# Tuning a nanobody against an E. coli fimbrial chaperone

The target is a fimbrial biogenesis chaperone from Escherichia coli, a type of protein that helps assemble hair-like surface fibers.

Target sequence: ADRNRSHWSTSKTPSYTKSVSWQHHLITQEKIAQLPKDRETLFYFNVREIPPKTDKKNVMQVTMQHALKLFWRPKAIELEDDGVMTYEKVEIIRRNDGSIRFNNKMPYHVTLGYIGTNGVTMLPQTQSLMVLPFSHADTQFKNVPSNFQVGYINDFGGLSFYEINCPTVNNSCNVSVAKRDK

The binder is a 125-residue nanobody (VHH).

Starting sequence: QVQLVESGGGSVQAGGSLRLSCAASGQTFLIQAMGWFRQAPGKEREGVAALGRDGRITYYADSVKGRFTVSLDNAKNTVYLQMNSLKPEDTALYYCAASTQYTRRLLEEKYYSYWGQGTQVTVSA

Residues are numbered sequentially along each chain, without an antibody numbering scheme. The site combines strands bearing target Y114, Q149 and L159 to F161 with loops bearing N118, F156 and the acidic D82. The nanobody's CDR1 loop lies around target F161, while CDR3 runs alongside that strand and reaches D82.

All structures and effects described here are computer predictions, and none has been confirmed by experiment. Each trial makes two substitutions in the binder and is compared with the baseline, the best design up to that point.

## Trial 1: Q101D/R105G

In CDR3, Q101 rests against target S160, and R105 contacts target D82 and hydrogen-bonds to its backbone. Replacing both is predicted to weaken binding sharply. No reliable pose emerges, so the contacts offer no explanation, although adding an acid and removing a base may suit this partly acidic site poorly.

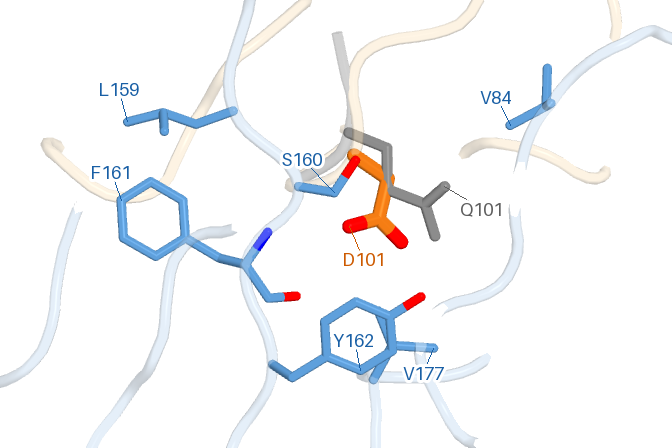
Q101D overlaid on the earlier pose near target S160 and F161, with the old side chain gray, the new one orange and target residues blue. Throughout, dashed lines are the polar contacts of just the one model drawn; only those that persist from model to model count as bonds in the text.

## Trial 2: F29L/Y114R

F29 in CDR1 nestles among target Y114, N118, G119, Q149 and F161, while the binder's own Y114, in CDR3, touches target A178. Predicted affinity falls steeply. The variant cannot be placed with confidence, and either lost ring could be responsible.

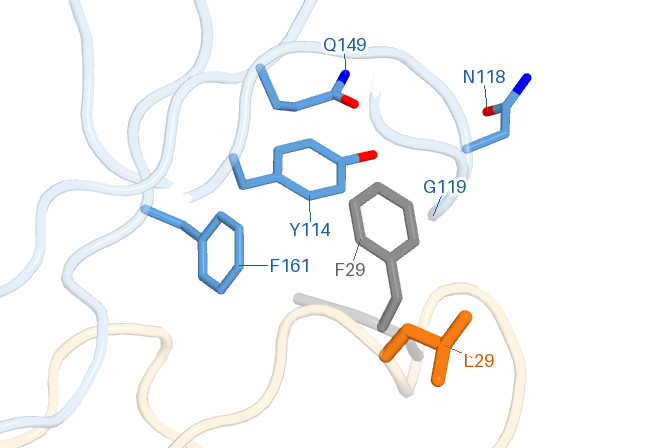
F29L beside target Y114, N118, G119, Q149 and F161.

## Trial 3: Q32Y/Y111R

Q32 in CDR1 lies against target L159 and F161. Y111 in CDR3 hydrogen-bonds to target D82 and leans on D82 and V84. The pair is predicted to weaken binding greatly. Again the pose is uncertain, but a positive charge near D82 is apparently no guarantee of a gain.

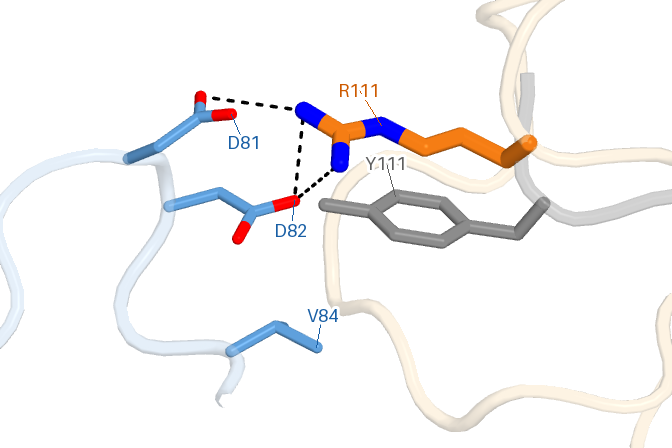
Y111R near target D81, D82 and V84.

## Trial 4: F29Y/L30V

This trial adds a hydroxyl to the F29 ring and shortens L30, which touches target Q149 and F161. Predicted affinity is essentially unchanged, so the baseline stays. Y29 hydrogen-bonds to target Q149 and the N118 backbone but leaves F161, while V30 retains only F161. The new polar bonds may offset the lost packing.

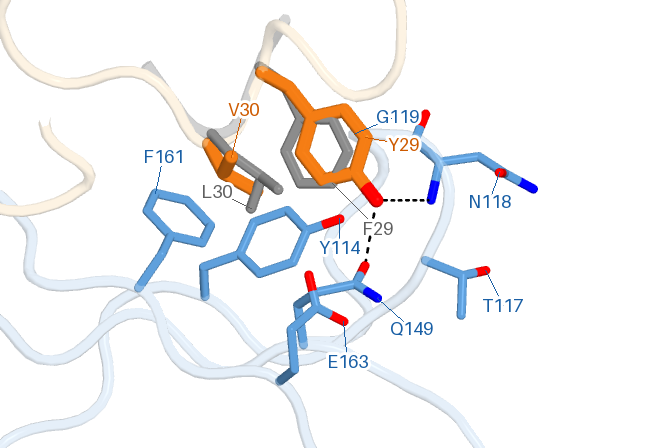
F29Y/L30V among target Y114, N118, Q149 and F161.

## Trial 5: L30F/T103S

Here L30, beside target Q149 and F161, gains a ring, and T103 in CDR3, against target F156, loses a methyl group. Binding is predicted to stay about level, and neither substitution is kept. F30 reaches target Y114 and N118, but binder F29 loses N118 and Q149, suggesting that the rings compete for one surface. S103 shifts to target V84, and binder K110 loses its salt bridge to D82.

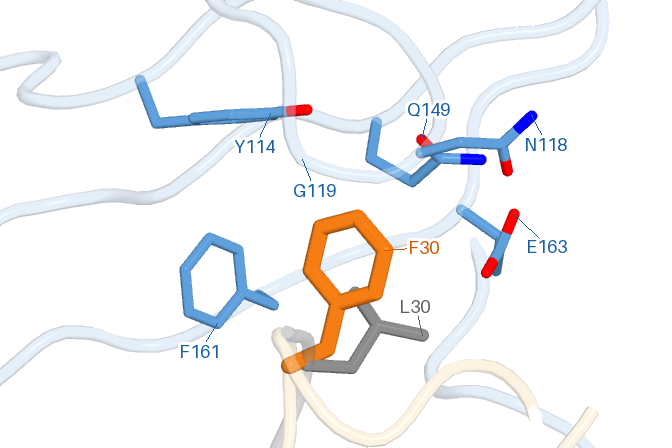
L30F near target Y114, N118, Q149 and F161.

## Trial 6: F29L/E109Q

F29 sits in its niche between target Y114 and F161, whereas E109 in CDR3 has no stable target contact. The result is a large drop in predicted affinity. L29 holds only target Y114 and G119, and Q109 stays uninvolved. The likely cause is that leucine cannot cover the surface that a flat ring spans.

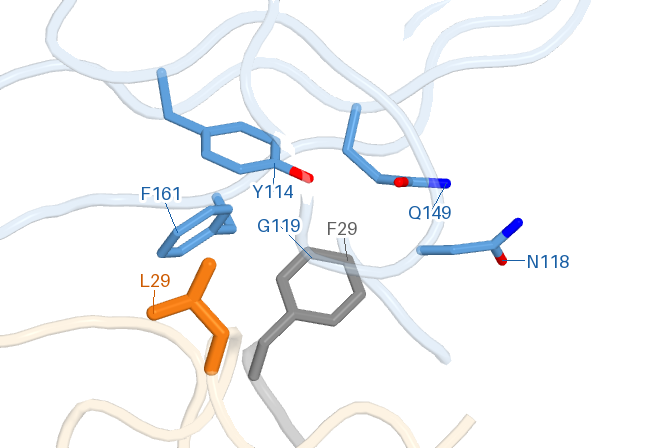
F29L with target Y114, N118, G119, Q149 and F161.

## Trial 7: L30M/E108K

L30 contacts target Q149 and F161, while E108 in CDR3 makes no lasting contact. Together the substitutions are predicted to strengthen binding, and both enter the baseline.

M30 keeps target F161 and reaches E163. K108 forms a salt bridge with target D82, binder K110 switches its bridge from D82 to D81, and binder Y111 bonds to the D81 backbone. Reversing a negative charge beside two aspartates plausibly helps, though methionine may share the credit.

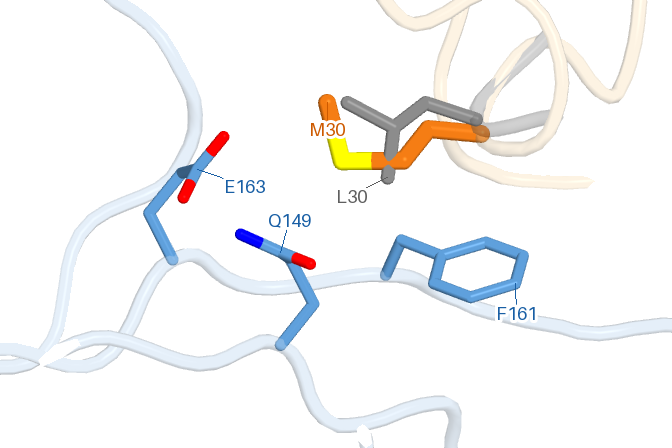
L30M beside target Q149, F161 and E163.

## Trial 8: Q101R/K110L

Q101 lies against target S160. K110 pairs with target D81 and makes a backbone hydrogen bond with R180. Predicted affinity falls. R101 adds no contact beyond S160, and L110 merely grazes D82. Leucine cannot form a salt bridge, which probably loosens the hold on the acidic loop.

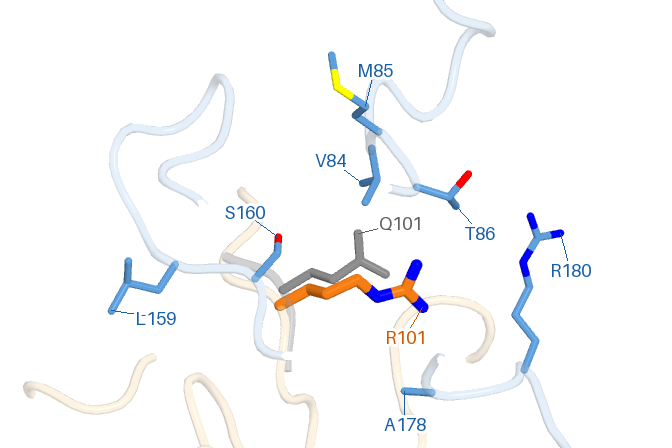
Q101R near target L159, S160, A178 and R180.

## Trial 9: T100S/Y111N

T100 in CDR3 hydrogen-bonds to the target F161 backbone, while Y111 bonds to target D81 and D82 and covers V84. This combination is predicted to weaken binding. S100 preserves its bonds, but N111 loses steady contact and binder K108 lets go of D82. Asparagine seems too short to stand in for tyrosine.

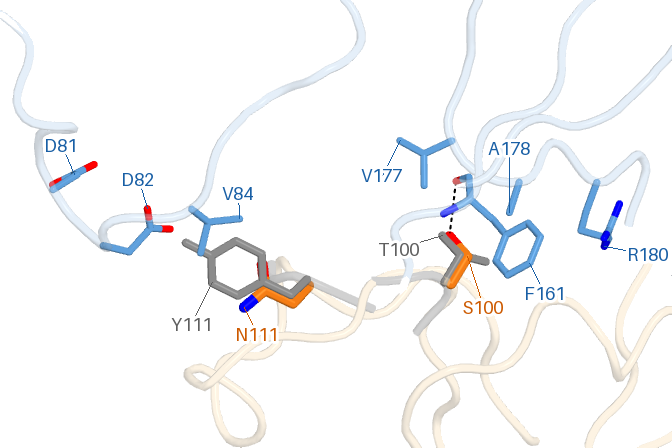
T100S/Y111N with target D81, D82, V84 and F161.

## Trial 10: F29I/Y102R

F29 fills the niche by target Y114. Y102 in CDR3 rests on target F156 and G158 and makes backbone hydrogen bonds with N154 and L159. Predicted affinity drops markedly. I29 touches only target Y114, and R102 keeps only the N154 bond. Removing aromatic packing from both loops at once may explain the size of the loss.

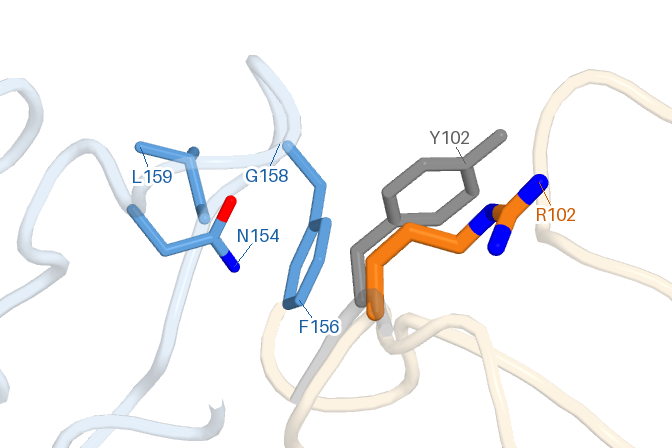
Y102R near target N154, F156, G158 and L159.

## Trial 11: Y102L/K108N

Y102 lies on target F156 and G158, and K108 pairs with target D82. The variant is predicted to bind more weakly. L102 retains just the N154 bond, as arginine did, and the neutral N108 hardly reaches D82. Both may contribute, and the ring at 102 appears to help seat the backbone against target L159.

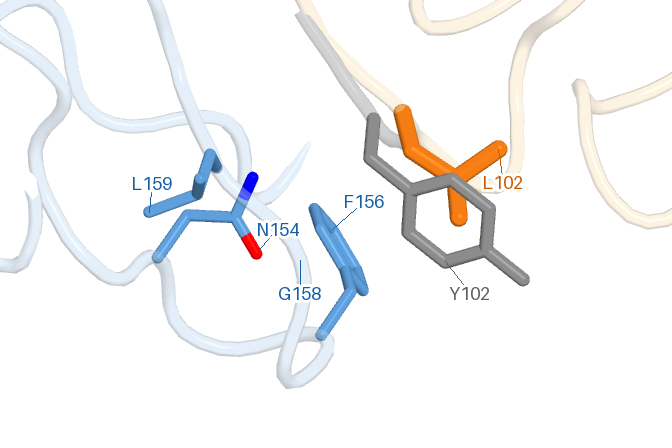
Y102L near target N154, F156, G158 and L159.

## Trial 12: R105G/S113A

In CDR3, R105 now simply leans on target D82, and S113 on target A178. Predicted affinity rises, making this the new baseline.

G105 only brushes D82, and A113 skims target V177 to R180, so their own contacts do not explain the gain. Binder R104 and Y111 now pack against D82, perhaps because glycine gives them room. R105G also appeared in trial 1, so that loss may stem from Q101D or the different context.

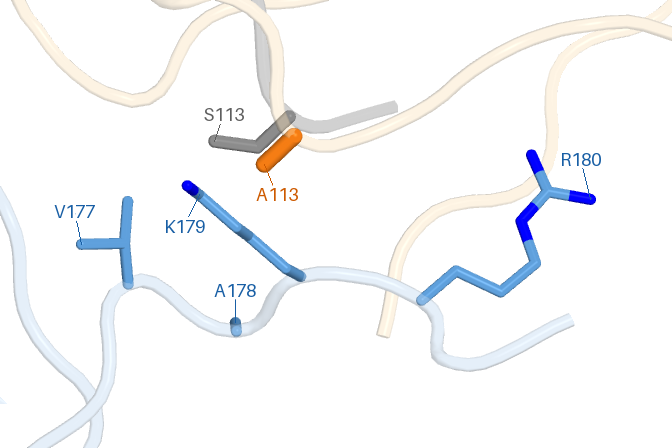
S113A beside target V177, A178, K179 and R180.

## Trial 13: F29I/Y111F

F29 occupies its usual niche, and Y111 hydrogen-bonds to target D82. The substitutions are predicted to weaken binding. I29 keeps only target Y114 and F161. F111 still covers D82 and V84 but lacks the hydroxyl needed for the bond, so either change could be costly.

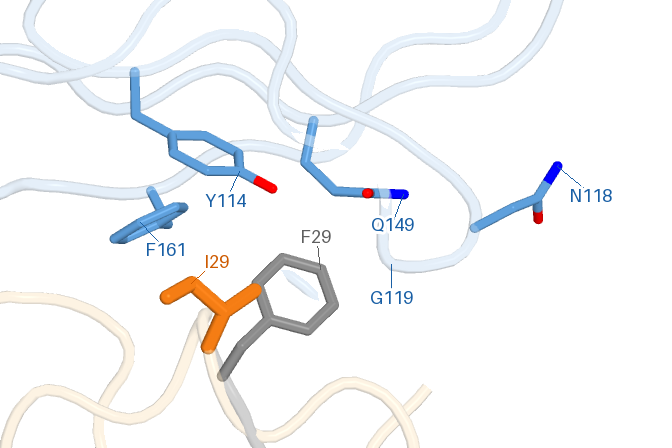
F29I among target Y114, N118, G119, Q149 and F161.

## Trial 14: G105D/Y111Q

G105 is at the margin of target D82, while Y111 engages D82 and V84. Predicted affinity declines. D105 makes no stable contact, Q111 scarcely reaches either residue, and binder R104 and K108 stop packing against D82. Repulsion between aspartates may compound the loss of the ring.

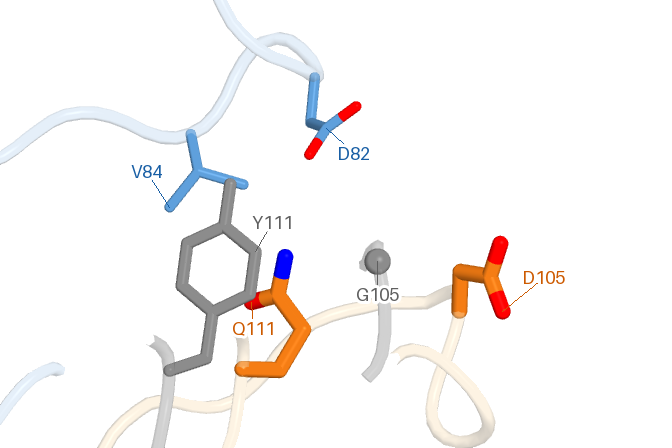
G105D/Y111Q near target D82 and V84.

## Trial 15: M30F/G105R

M30 spans target Q149, F161 and E163, and G105 lightly touches target D82. Binding is predicted to weaken. The restored R105 bonds to the D82 backbone and contacts V84. F30 gives up E163 and, as in trial 5, takes over N118 and Q149 from binder F29. That ring was tolerated earlier, so the loss may reflect giving up methionine, glycine or both.

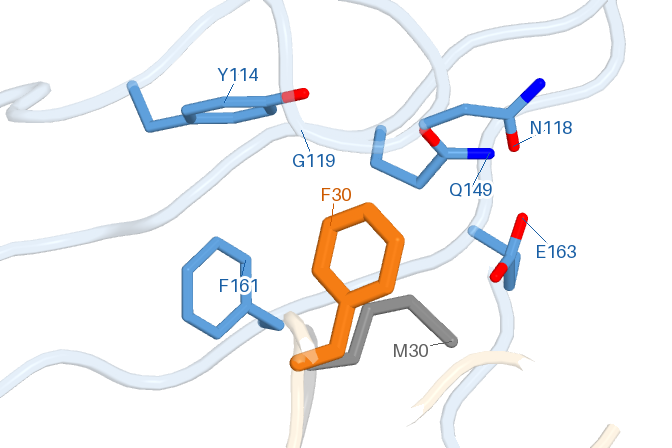
M30F near target Y114, N118, Q149, F161 and E163.

## Trial 16: Q32Y/Y111N

Q32 contacts target L159 and F161, and Y111 holds target D82 and V84. Predicted affinity falls a long way. Neither new residue keeps a steady contact, the pose shifts, and binder Y102 loses its backbone bonds to target N154 and L159. Y111N cost less in trial 9, hinting that tyrosine is too bulky at 32.

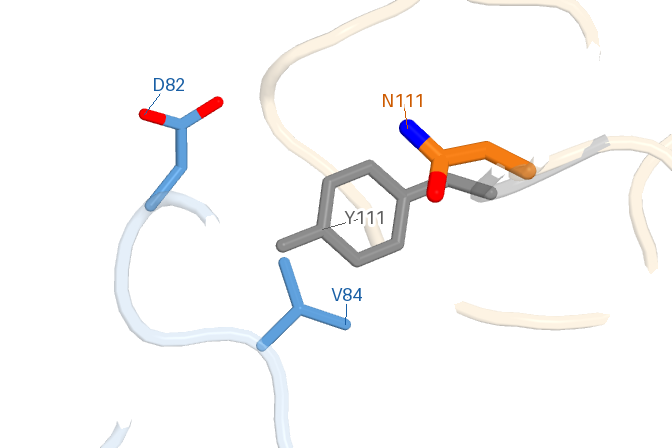
Y111N near target D82 and V84.

## The resulting design

The best design comes from trial 12 and carries L30M/R105G/E108K/S113A. It is predicted to bind more strongly than the starting nanobody, with a confidently modelled interface.

Final sequence: QVQLVESGGGSVQAGGSLRLSCAASGQTFMIQAMGWFRQAPGKEREGVAALGRDGRITYYADSVKGRFTVSLDNAKNTVYLQMNSLKPEDTALYYCAASTQYTRGLLKEKYYAYWGQGTQVTVSA

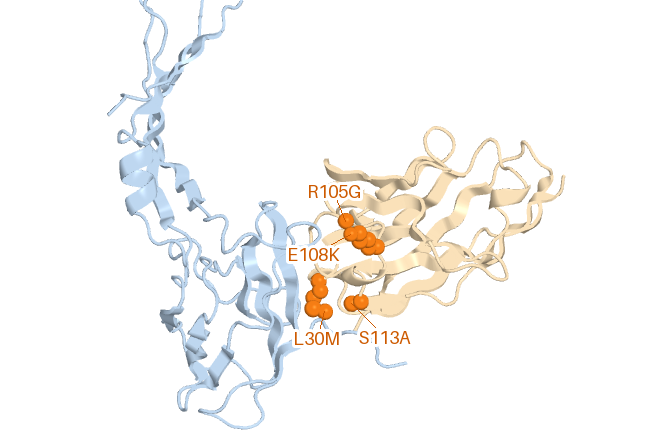
The final complex, with the target pale blue, the binder pale orange and side chains that differ from the start as orange spheres.

## What this target wants

Because substitutions came in pairs, individual preferences are inferences. The predictions favor three aromatic anchors on the binder: phenylalanine or tyrosine at 29 between target Y114 and F161, Y102 over target F156 and G158, and Y111 on target V84 with its hydroxyl bonded to D82.

Along the target's L159 to F161 strand, they favor preserving the backbone bonds of binder positions 100 and 102 and keeping glutamine at 32 and 101. Flexible methionine suits position 30, where a ring seems to compete with F29. Lysines at 108 and 110 complement target D82 and D81, while the small G105 and A113 are favored together.

The predictions argue against aliphatic replacements for the anchors, a bulky ring at 32, acids at 101 or 105, and neutralizing the lysines that face the acidic loop.